Designing an antibody Fv against DSCD75

The target is mesenchymal stem cell protein DSCD75, from Moraxellaceae.

Target sequence: MVVAGSTIQYRKRIRAFEKVTLKTKIVGIDARWMYIEQSMWVKGKPCSSALLRTGVTEGGRVIDTSRVLTALGQSEWELPPTGYVAEWIVSDADRPWPPVA

Starting Fv, numbered sequentially along each chain: VH: QVQLVQSGAEVKKPGSSVKVSCKASGGSSGIYASSWVRQAPGQGLEWMGGIVPIIAFTNYAQKFQGRVTITADESTSTAYMELSSLRSEDTAVYYCARTEGESLLKPKGSGGALPIWGQGTTVTVSS VL: QSALTQPASVSASPGQSITISCTGTSSDVGLIKKISWYQQHPGKAPKLLIFDVSKRPSGVSHRFSGSKSGNTASLTISGLQAEDEADYYCASLGKNFAWVFGTGTKVTVL

A model of the two together, with the target as the first chain:
């Protein structure tokens, strides 16, 4: 598995030794990437939220998501990116490589 | 021929936590999903949550959200389920179960069934 | 509201056939398409009998068969034997890798 990109929102400070609950949800799937939201919660209140672009690898290559879903019994699951996920994909695709700075 | 071997029976006091392990053996390779299912005495099977280790994805049944944590250690082929704030009604047999591992180069779609079950771990919660 | 409803019990004499139903709610239109069936003897882990509605794993008797119609999956046990006395569960994998188990059926061989 690789993380090909991420964006994170921090809304509430988490203090040392607090019990943090991590919640994970798949929020978009395109041909190559699974987009995962991971959020951190303390005492039932959200503190941060990350959106991750993740890819499954085998033999050093990113495997098409259709093969991943088929293997996991989710082959009929369609979850095209929409809303903020779709907007992030578009904006992130315009980031220069090599970096400008 | 993947086999799942779970940790031994446990007796716990109310308010404590339990962590059950589930070790896979028999040359398991490929992509799989692992689930934890419990069964209280005289009751049916109840899905608690699961993990897809390769994508670091977990999901929990709403009933257990906030009390259950499921993890996997791919280096030891071991999954774990920890249930906190134990109550007497958490007395049950806890099973790990998983899909058959598949190569992503030739997926067969076997992930829609749970052919592989551990032997179960009895957890008794009493004062 | 994801639920798979089964009859609480079914009984029959040796040699007879029984059918166990597994009915989904209208809100889970995809669950029945991928139903699997599990047998559980007392004190034992569940054992997979049928997957993908009607397919048998190797080593499972041909006396077990599965089918579906509409929003109901069915497990049929033909030529009932004493060893078939057990609990039977249907199950299906929903979205987000979440399993839904049926309510369970106790089969009694008279």
């Amino acid at each position: 598995m690789v993380v090909a990109g991420s964006t994170i929102q921090y809304r509430k400070r988490i203090r040392a030794f607090e019990k943090v609950t991590l919640k994970t949800k798949i929020v978009g799937i395109d041909a190559r990437w699974m987009y995962i939201e991971q959020s951190m919660w303390v005492k039932g209140k959200p503190c941060s939220s990350a959106l991750l672009r993740t890819g499954v690898t085998e033999g050093g290559r990113v495997i098409d998501t259709s093969r991943v879903l088929t293997a996991l019994g989710q082959s009929e699951w369609e979850l095209p990116p929409t809303g903020y996920v779709a907007e992030w994909i578009v904006s992130d695709a315009d980031r220069p490589w090599p970096p400008v700075a | 021929q993947v086999q799942l071997v779970q940790s031994g029976a446990e007796v716990k006091k109310p308010g404590s936590s339990v962590k059950v392990s589930c070790k896979a053996s028999g040359g398991s390779s490929g992509i799989y999903a692992s689930s934890w299912v419990r069964q209280a005495p005289g009751q049916g099977l109840e899905w608690m949550g699961g993990i897809v280790p390769i994508i670091a994805f977990t999901n929990y049944a709403q009933k257990f959200q906030g009390r259950v944590t499921i993890t996997a250690d791919e280096s030891t082929s071991t999954a774990y389920m920890e249930l906190s704030s134990l109550r007497s009604e958490d007395t049950a047999v806890y099973y790990c179960a998983r899909t058959e591992g598949e190569s992503l180069l030739k997926p067969k779609g076997s992930g829609g069934a749970l052919p592989i079950w551990g032997q179960g771990t009895t957890v008794t919660v009493s004062s | 509201q994801s639920a798979l409803t089964q009859p609480a019990s079914v009984s029959a004499s040796p040699g007879q056939s029984i059918t166990i139903s597994c009915t989904g709610t209208s809100s889970d239109v995809g669950l029945i398409k991928k139903i699997s069936w599990y047998q559980q003897h007392p004190g034992k882990a569940p054992k997979l009998l049928i997957f993908d509605v009607s397919k048998r794993p190797s080593g499972v008797s041909h006396r077990f068969s599965g089918s579906k119609s509409g929003n109901t999956a069915s497990l049929t046990i033909s030529g009932l034997q004493a060893e078939d006395e057990a609990d039977y569960y249907c199950a299906s994998l929903g979205k987000n890798f979440a399993w839904v188990f049926g309510t369970g059926t106790k089969v009694t061989v008279l």

Every structure and outcome here comes from a computed prediction of the interface, not from measurement.

1. What happens when heavy A33P in CDR-H1 is paired with heavy L104A in CDR-H3? The candidate ranks level with the starting design, which remains the baseline. Shortening heavy L104 gives up contact with target V56, I63 and V68, along with a backbone hydrogen bond to target E58. The proline meets target L72 more fully than alanine did. A gain may be offsetting a loss, but the pair cannot separate them.

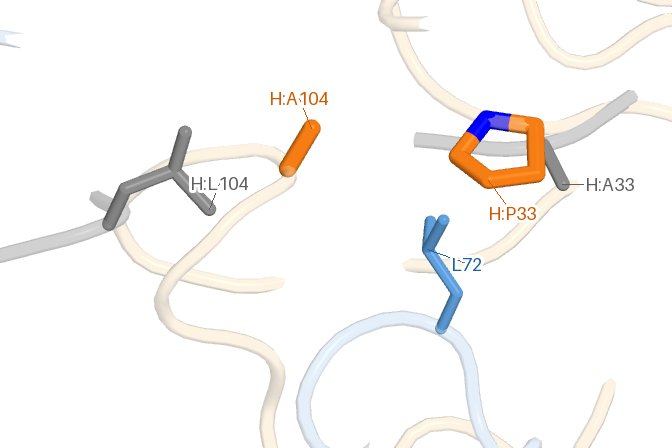
Heavy A33P and L104A with target L72, showing old side chains in gray, new ones in orange and the target in blue. In every panel, a dashed line is a polar contact in that particular model; a bond that most other predictions lack is treated as absent in the text.

2. How does a negative charge fare in CDR-H3, with heavy L105D? It ranks higher and becomes the baseline. The backbone hydrogen bond to target R67 passes from heavy position 105 to heavy L104, while the aspartate only grazes target E58 and R67. An acid may suit the nearby arginine better than leucine does, although no salt bridge appears at this stage.

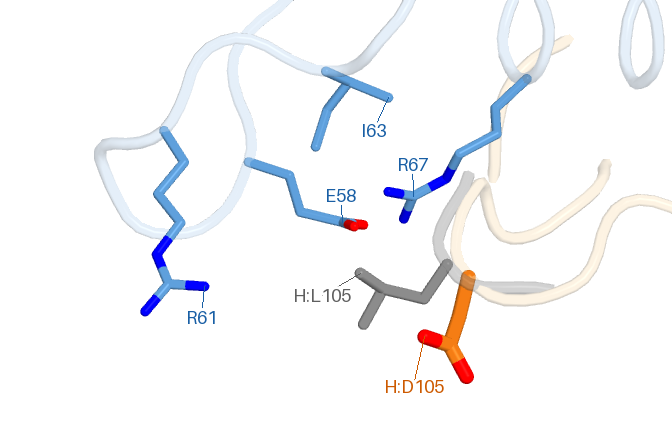
Heavy L105D with target E58, R61, I63 and R67.

3. What do light K95G and N96P do together in CDR-L3? The candidate ranks lower. The lysine lay against target W77, and glycine loses that contact, while the proline keeps its own. Heavy F57 also leaves target T24 and K25, and light L93 leaves target G73. Glycine and proline both alter backbone preferences, so the pair may reshape the loop and shift the Fv.

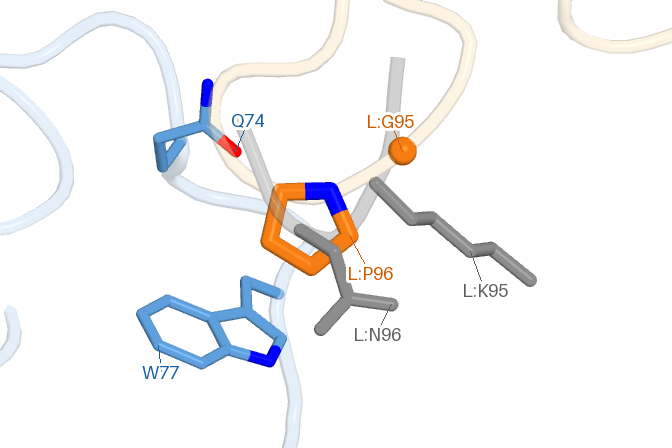
Light K95G and N96P with target Q74 and W77.

4. Does adding a methyl group in CDR-H3, through heavy G111A, change the ranking? Yes, the candidate ranks lower. Alanine reaches target L72, but the glycine's backbone hydrogen bond to the backbone of target A71 is gone. Heavy P107 comes away from target R67 and A71, and heavy L104 loses its bond to target R67. In this baseline, the new contact seems not to repay the disturbance.

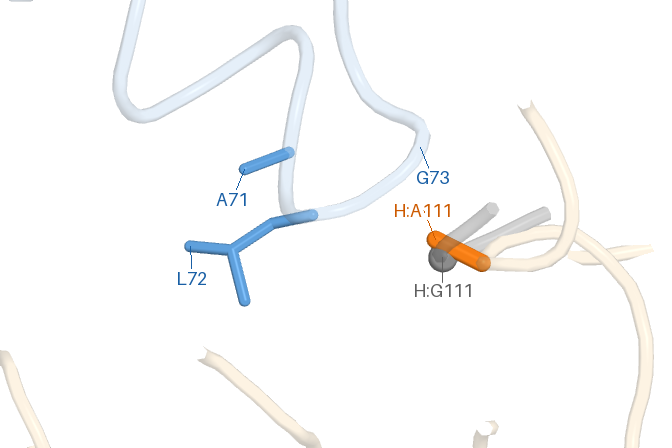
Heavy G111A with target A71, L72 and G73.

5. What about heavy P107K with heavy S110N, in the same loop? This pair ranks lower. The proline rested on the target helix at R67, T70 and A71, and the serine brushed target A71, but neither replacement holds a steady contact. Heavy G111 also loses its hydrogen bond, and heavy L104 leaves target V68. Heavy I31 picks up target V68 and A71, apparently without making up the difference.

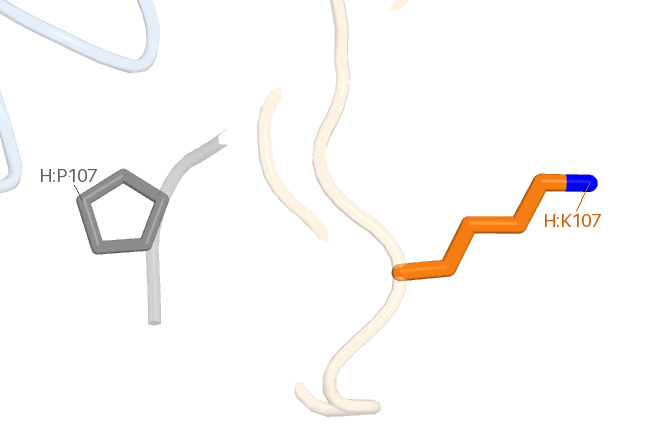
Heavy P107K, with no target residue close enough to draw.

6. Where do heavy A33V and the CDR-H2 substitution heavy I54P leave the design? It ranks lower than the baseline. Valine makes fuller contact with target L72, but proline only skims target M1 and V56, where isoleucine sat firmly against the latter. The bond from heavy G111 to target A71 also disappears. Lost hydrophobic contact at heavy position 54 is a plausible cause, though neither substitution is tested alone.

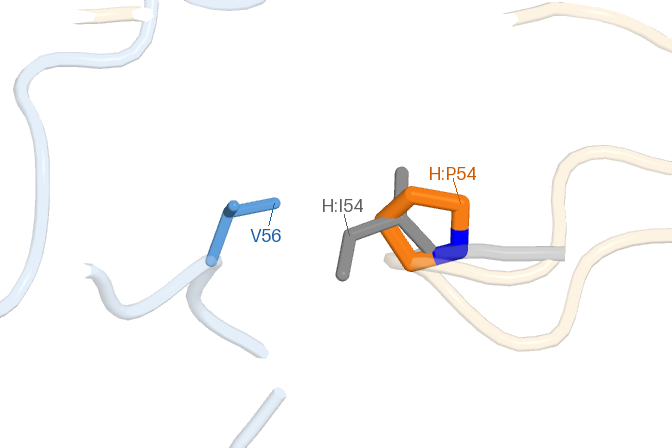
Heavy I54P with target V56.

7. How does a large aromatic side chain do, with heavy D105W? The candidate ranks lower. Tryptophan makes a backbone hydrogen bond to target R67 and heavy L104 loses its own, much as in the starting design. The ring gains no firm contact, so the charge seems to have been traded for unused bulk.

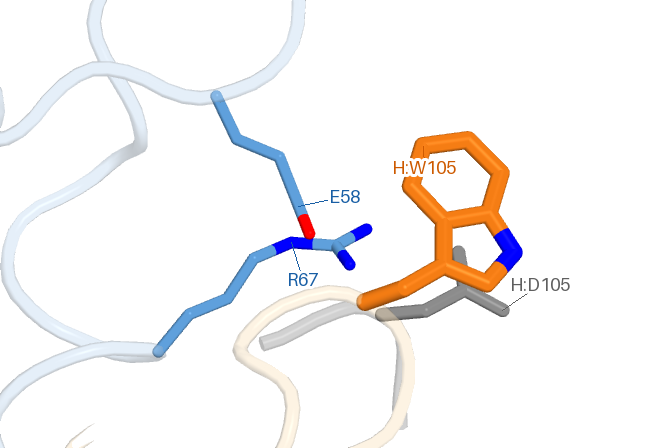
Heavy D105W with target E58 and R67.

8. What follows from heavy P107L on its own? A lower ranking follows. Leucine retains only a faint touch on target A71, where proline covered target R67, T70 and A71, and heavy L104 slips off target V68. Since leucine and lysine both lose this patch, proline's compact shape or constrained backbone probably matters more than hydrophobicity alone.

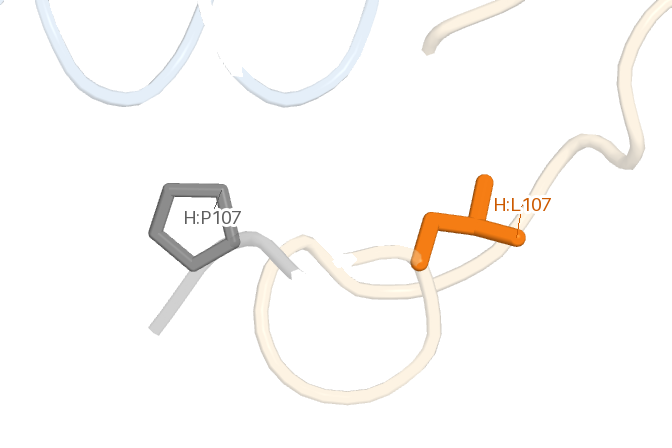
Heavy P107L, with no target residue near enough to show.

9. Does a hydroxyl in CDR-H2, from heavy A56S, make a difference? The ranking is about the same, and the baseline keeps alanine. Its contact with target M1 gives way to glancing approaches by serine to target M1, T24 and Q38. The position appears to tolerate either small side chain.

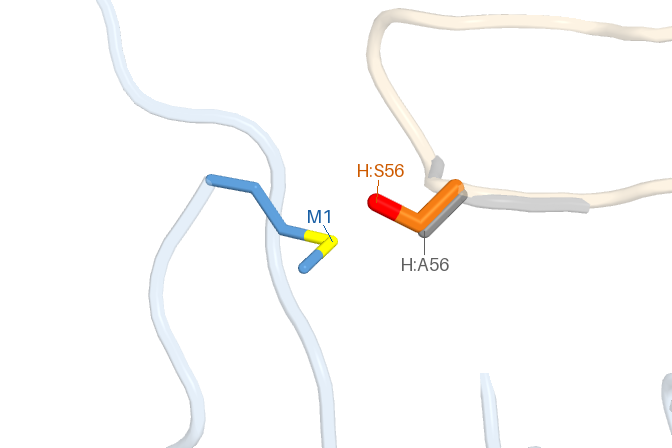
Heavy A56S with target M1.

10. What if both CDR3 loops change, with heavy E102Y and light N96V? The candidate ranks far lower. Locally little seems amiss: tyrosine still meets target A71, and valine keeps target W77 while adding a backbone hydrogen bond to target Q74. Heavy P107, however, loses its hold on target R67, T70 and A71. That displacement may explain the drop, but it cannot be assigned to either substitution.

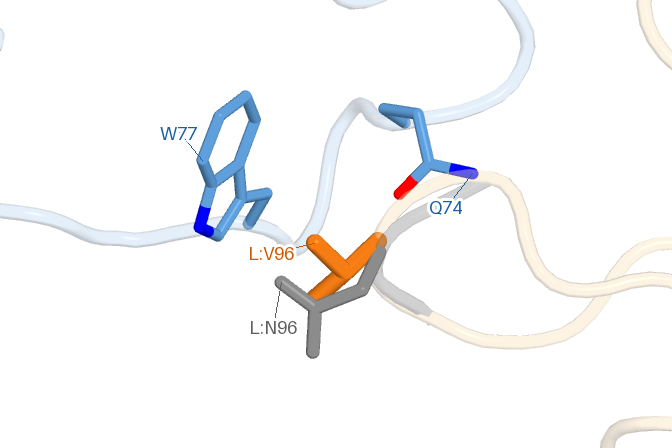
Light N96V with target Q74 and W77.

11. How does phenylalanine compare with aspartate, in heavy D105F? It ranks lower. The new residue makes a backbone hydrogen bond to target E58, and heavy L104 again loses its bond to target R67. Leucine, tryptophan and phenylalanine all trail aspartate here, which suggests that this charged stretch of the target has little use for a hydrophobic side chain at heavy position 105.

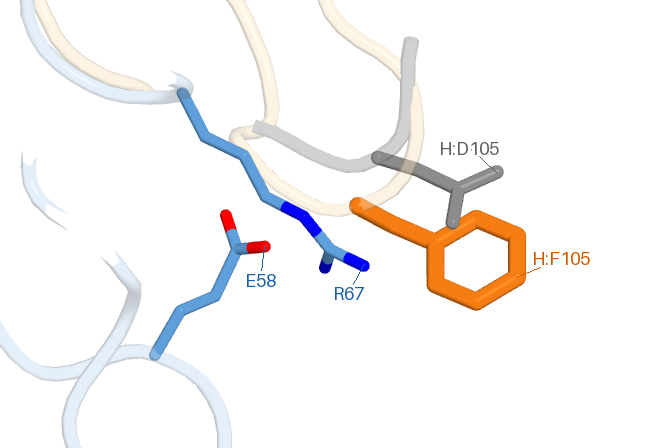
Heavy D105F with target E58 and R67.

12. And what does an aromatic ring do next door, with heavy L104Y? This candidate also ranks lower. Tyrosine keeps target I63 and reaches target V56 and E58, but gives up target V68 and the backbone bond to target R67. Heavy G111 loses its bond to target A71 as well. The larger ring may be drawing CDR-H3 away from the target helix.

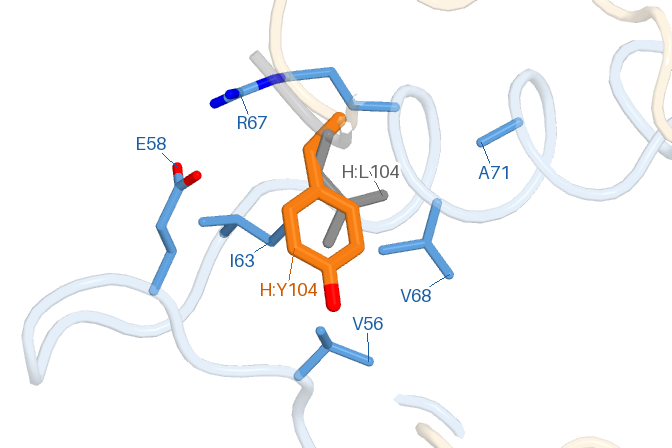
Heavy L104Y with target V56, E58, I63, R67, V68 and A71.

13. What comes of combining heavy I55L in CDR-H2 with heavy E102S in CDR-H3? The pair ranks higher, and both substitutions join the baseline. Leucine keeps target M34 and also reaches target L72, while serine preserves the contact with target A71. Light N96 gains a hydrogen bond to the backbone of target I26, and heavy G111 loses its bond to target A71. Leucine's different branching may fit the hydrophobic patch better, but the smaller, uncharged serine could matter just as much.

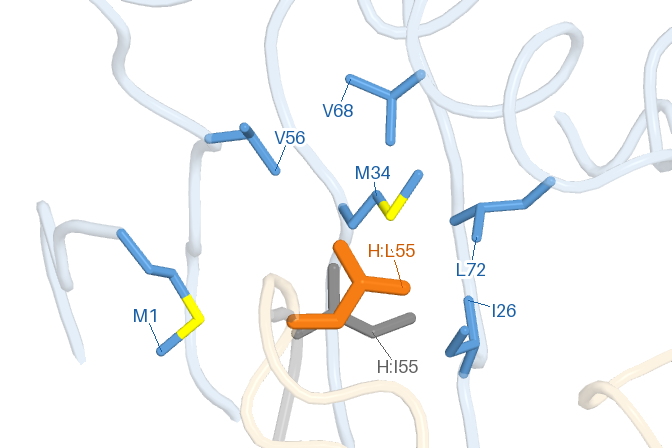
Heavy I55L with target M1, I26, M34, V56, V68 and L72.

14. How does the design respond to heavy G112S in CDR-H3? It ranks lower. Glycine and serine both merely brush target G73, and the contact that disappears is elsewhere, between heavy A56 and target M1. The contacts do not clearly explain this result.

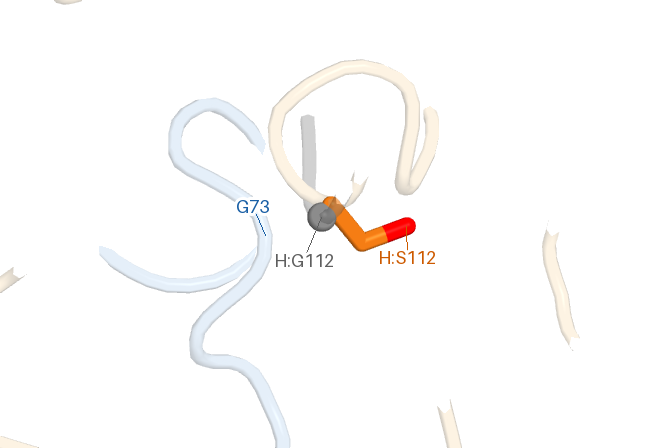
Heavy G112S with target G73.

15. What does heavy G111A do on the present baseline? This time it ranks higher and is carried forward. Alanine settles against target L72, where glycine had only slight contact with target A71, L72 and G73. Heavy I31 reaches target A71, and heavy S102 forms a hydrogen bond to that residue's backbone. Heavy L104 exchanges its backbone bond to target R67 for packing, and heavy D105 no longer sits close to the like charge of target E58. In candidate 4 the same substitution cost the glycine's hydrogen bond. That bond is already gone here, which may be why the methyl now helps.

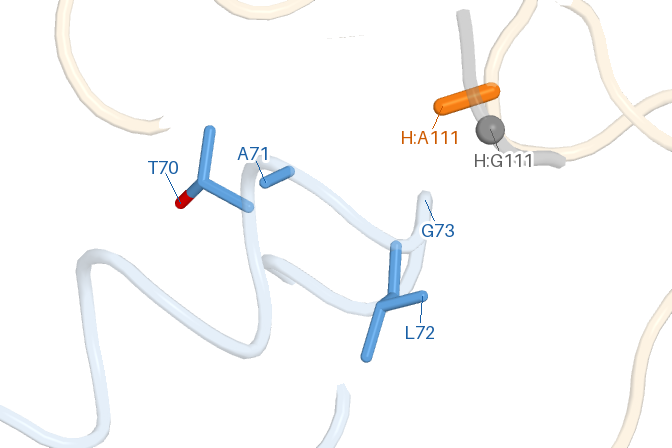
Heavy G111A with target T70, A71, L72 and G73.

16. Does a positive charge in CDR-L1, from light V29K, move the ranking? It stays about level, and the baseline is unchanged. Neither valine nor lysine makes lasting contact with the target. Light N96 loses its packing against target K25 and I26, with no evident cost.

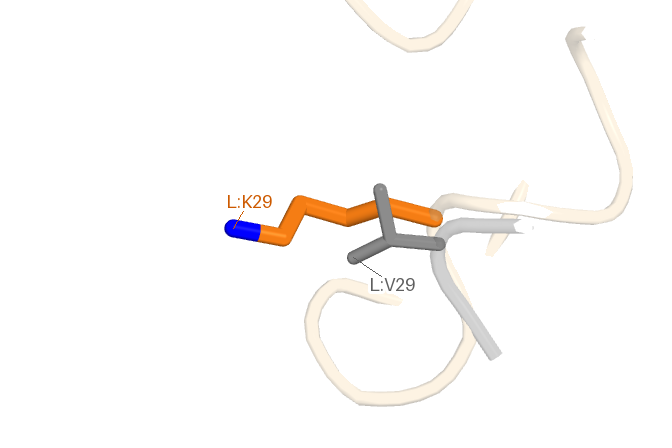
Light V29K, with no target residue within drawing distance.

17. What results from heavy A111F together with light G94S in CDR-L3? The candidate ranks far lower. Phenylalanine contacts target L72 and G73, and serine keeps the backbone bond to target Q74. Around them, light L93 leaves target Q74, light N96 loses target K25 and its bond to target I26, and heavy D105 again approaches target E58. The ring may crowd the interface, or the light loop may need glycine's flexibility, and this pair cannot tell us which.

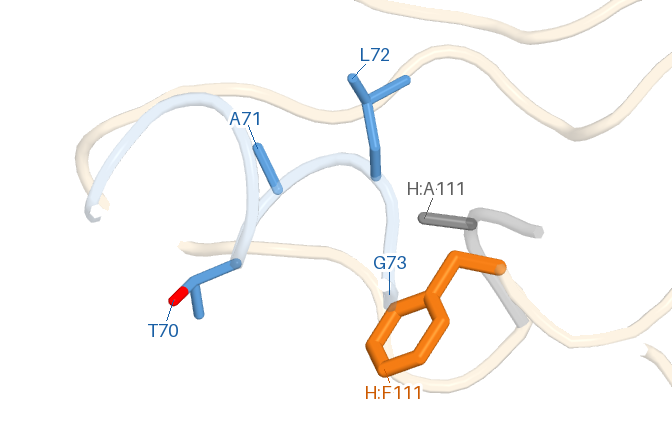
Heavy A111F with target T70, A71, L72 and G73.

The best design is candidate 15, which carries heavy I55L, E102S, L105D and G111A. It ranks far higher than the start, and its interface is predicted with confidence.

Final sequence: VH: QVQLVQSGAEVKKPGSSVKVSCKASGGSSGIYASSWVRQAPGQGLEWMGGIVPILAFTNYAQKFQGRVTITADESTSTAYMELSSLRSEDTAVYYCARTEGSSLDKPKGSAGALPIWGQGTTVTVSS VL: QSALTQPASVSASPGQSITISCTGTSSDVGLIKKISWYQQHPGKAPKLLIFDVSKRPSGVSHRFSGSKSGNTASLTISGLQAEDEADYYCASLGKNFAWVFGTGTKVTVL

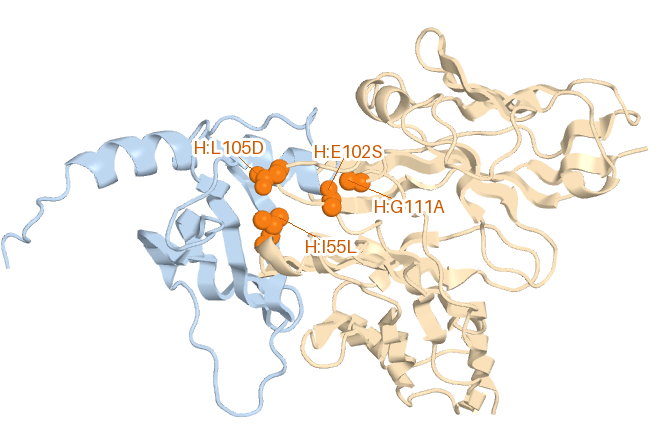
The final complex, with the target in pale blue, the binder in pale orange and the side chains that differ from the start as orange spheres.

What, then, does this target want from a binder? The predictions favor hydrophobic cover around target L72, supplied by heavy I31, V52, L55 and A111 and light F97. Beside it, heavy I54 meets target V56, and the aromatic heavy F57 lies along the target strand from T24 to I26. Along the target helix, they favor leucine at heavy 104 against target R67 and V68, proline at heavy 107 against target T70, and aspartate at heavy 105, which forms a salt bridge with target R67 in the final model. Serine at heavy 102, favored together with heavy L55, bonds to the backbone of target A71. Light L93 through F97 hold target Q74 and W77, with light N96 bonding to the backbone of target I26.

The predictions disfavor aromatic bulk at heavy 104 or 105, replacing heavy P107, and serine at heavy 112. Changes to light 94 through 96, proline at heavy 54, tyrosine at heavy 102 and phenylalanine at heavy 111 also call for caution, although each is seen only in a pair. At heavy 111 they favor a small residue, and whether that is glycine or alanine depends on the rest of the binder.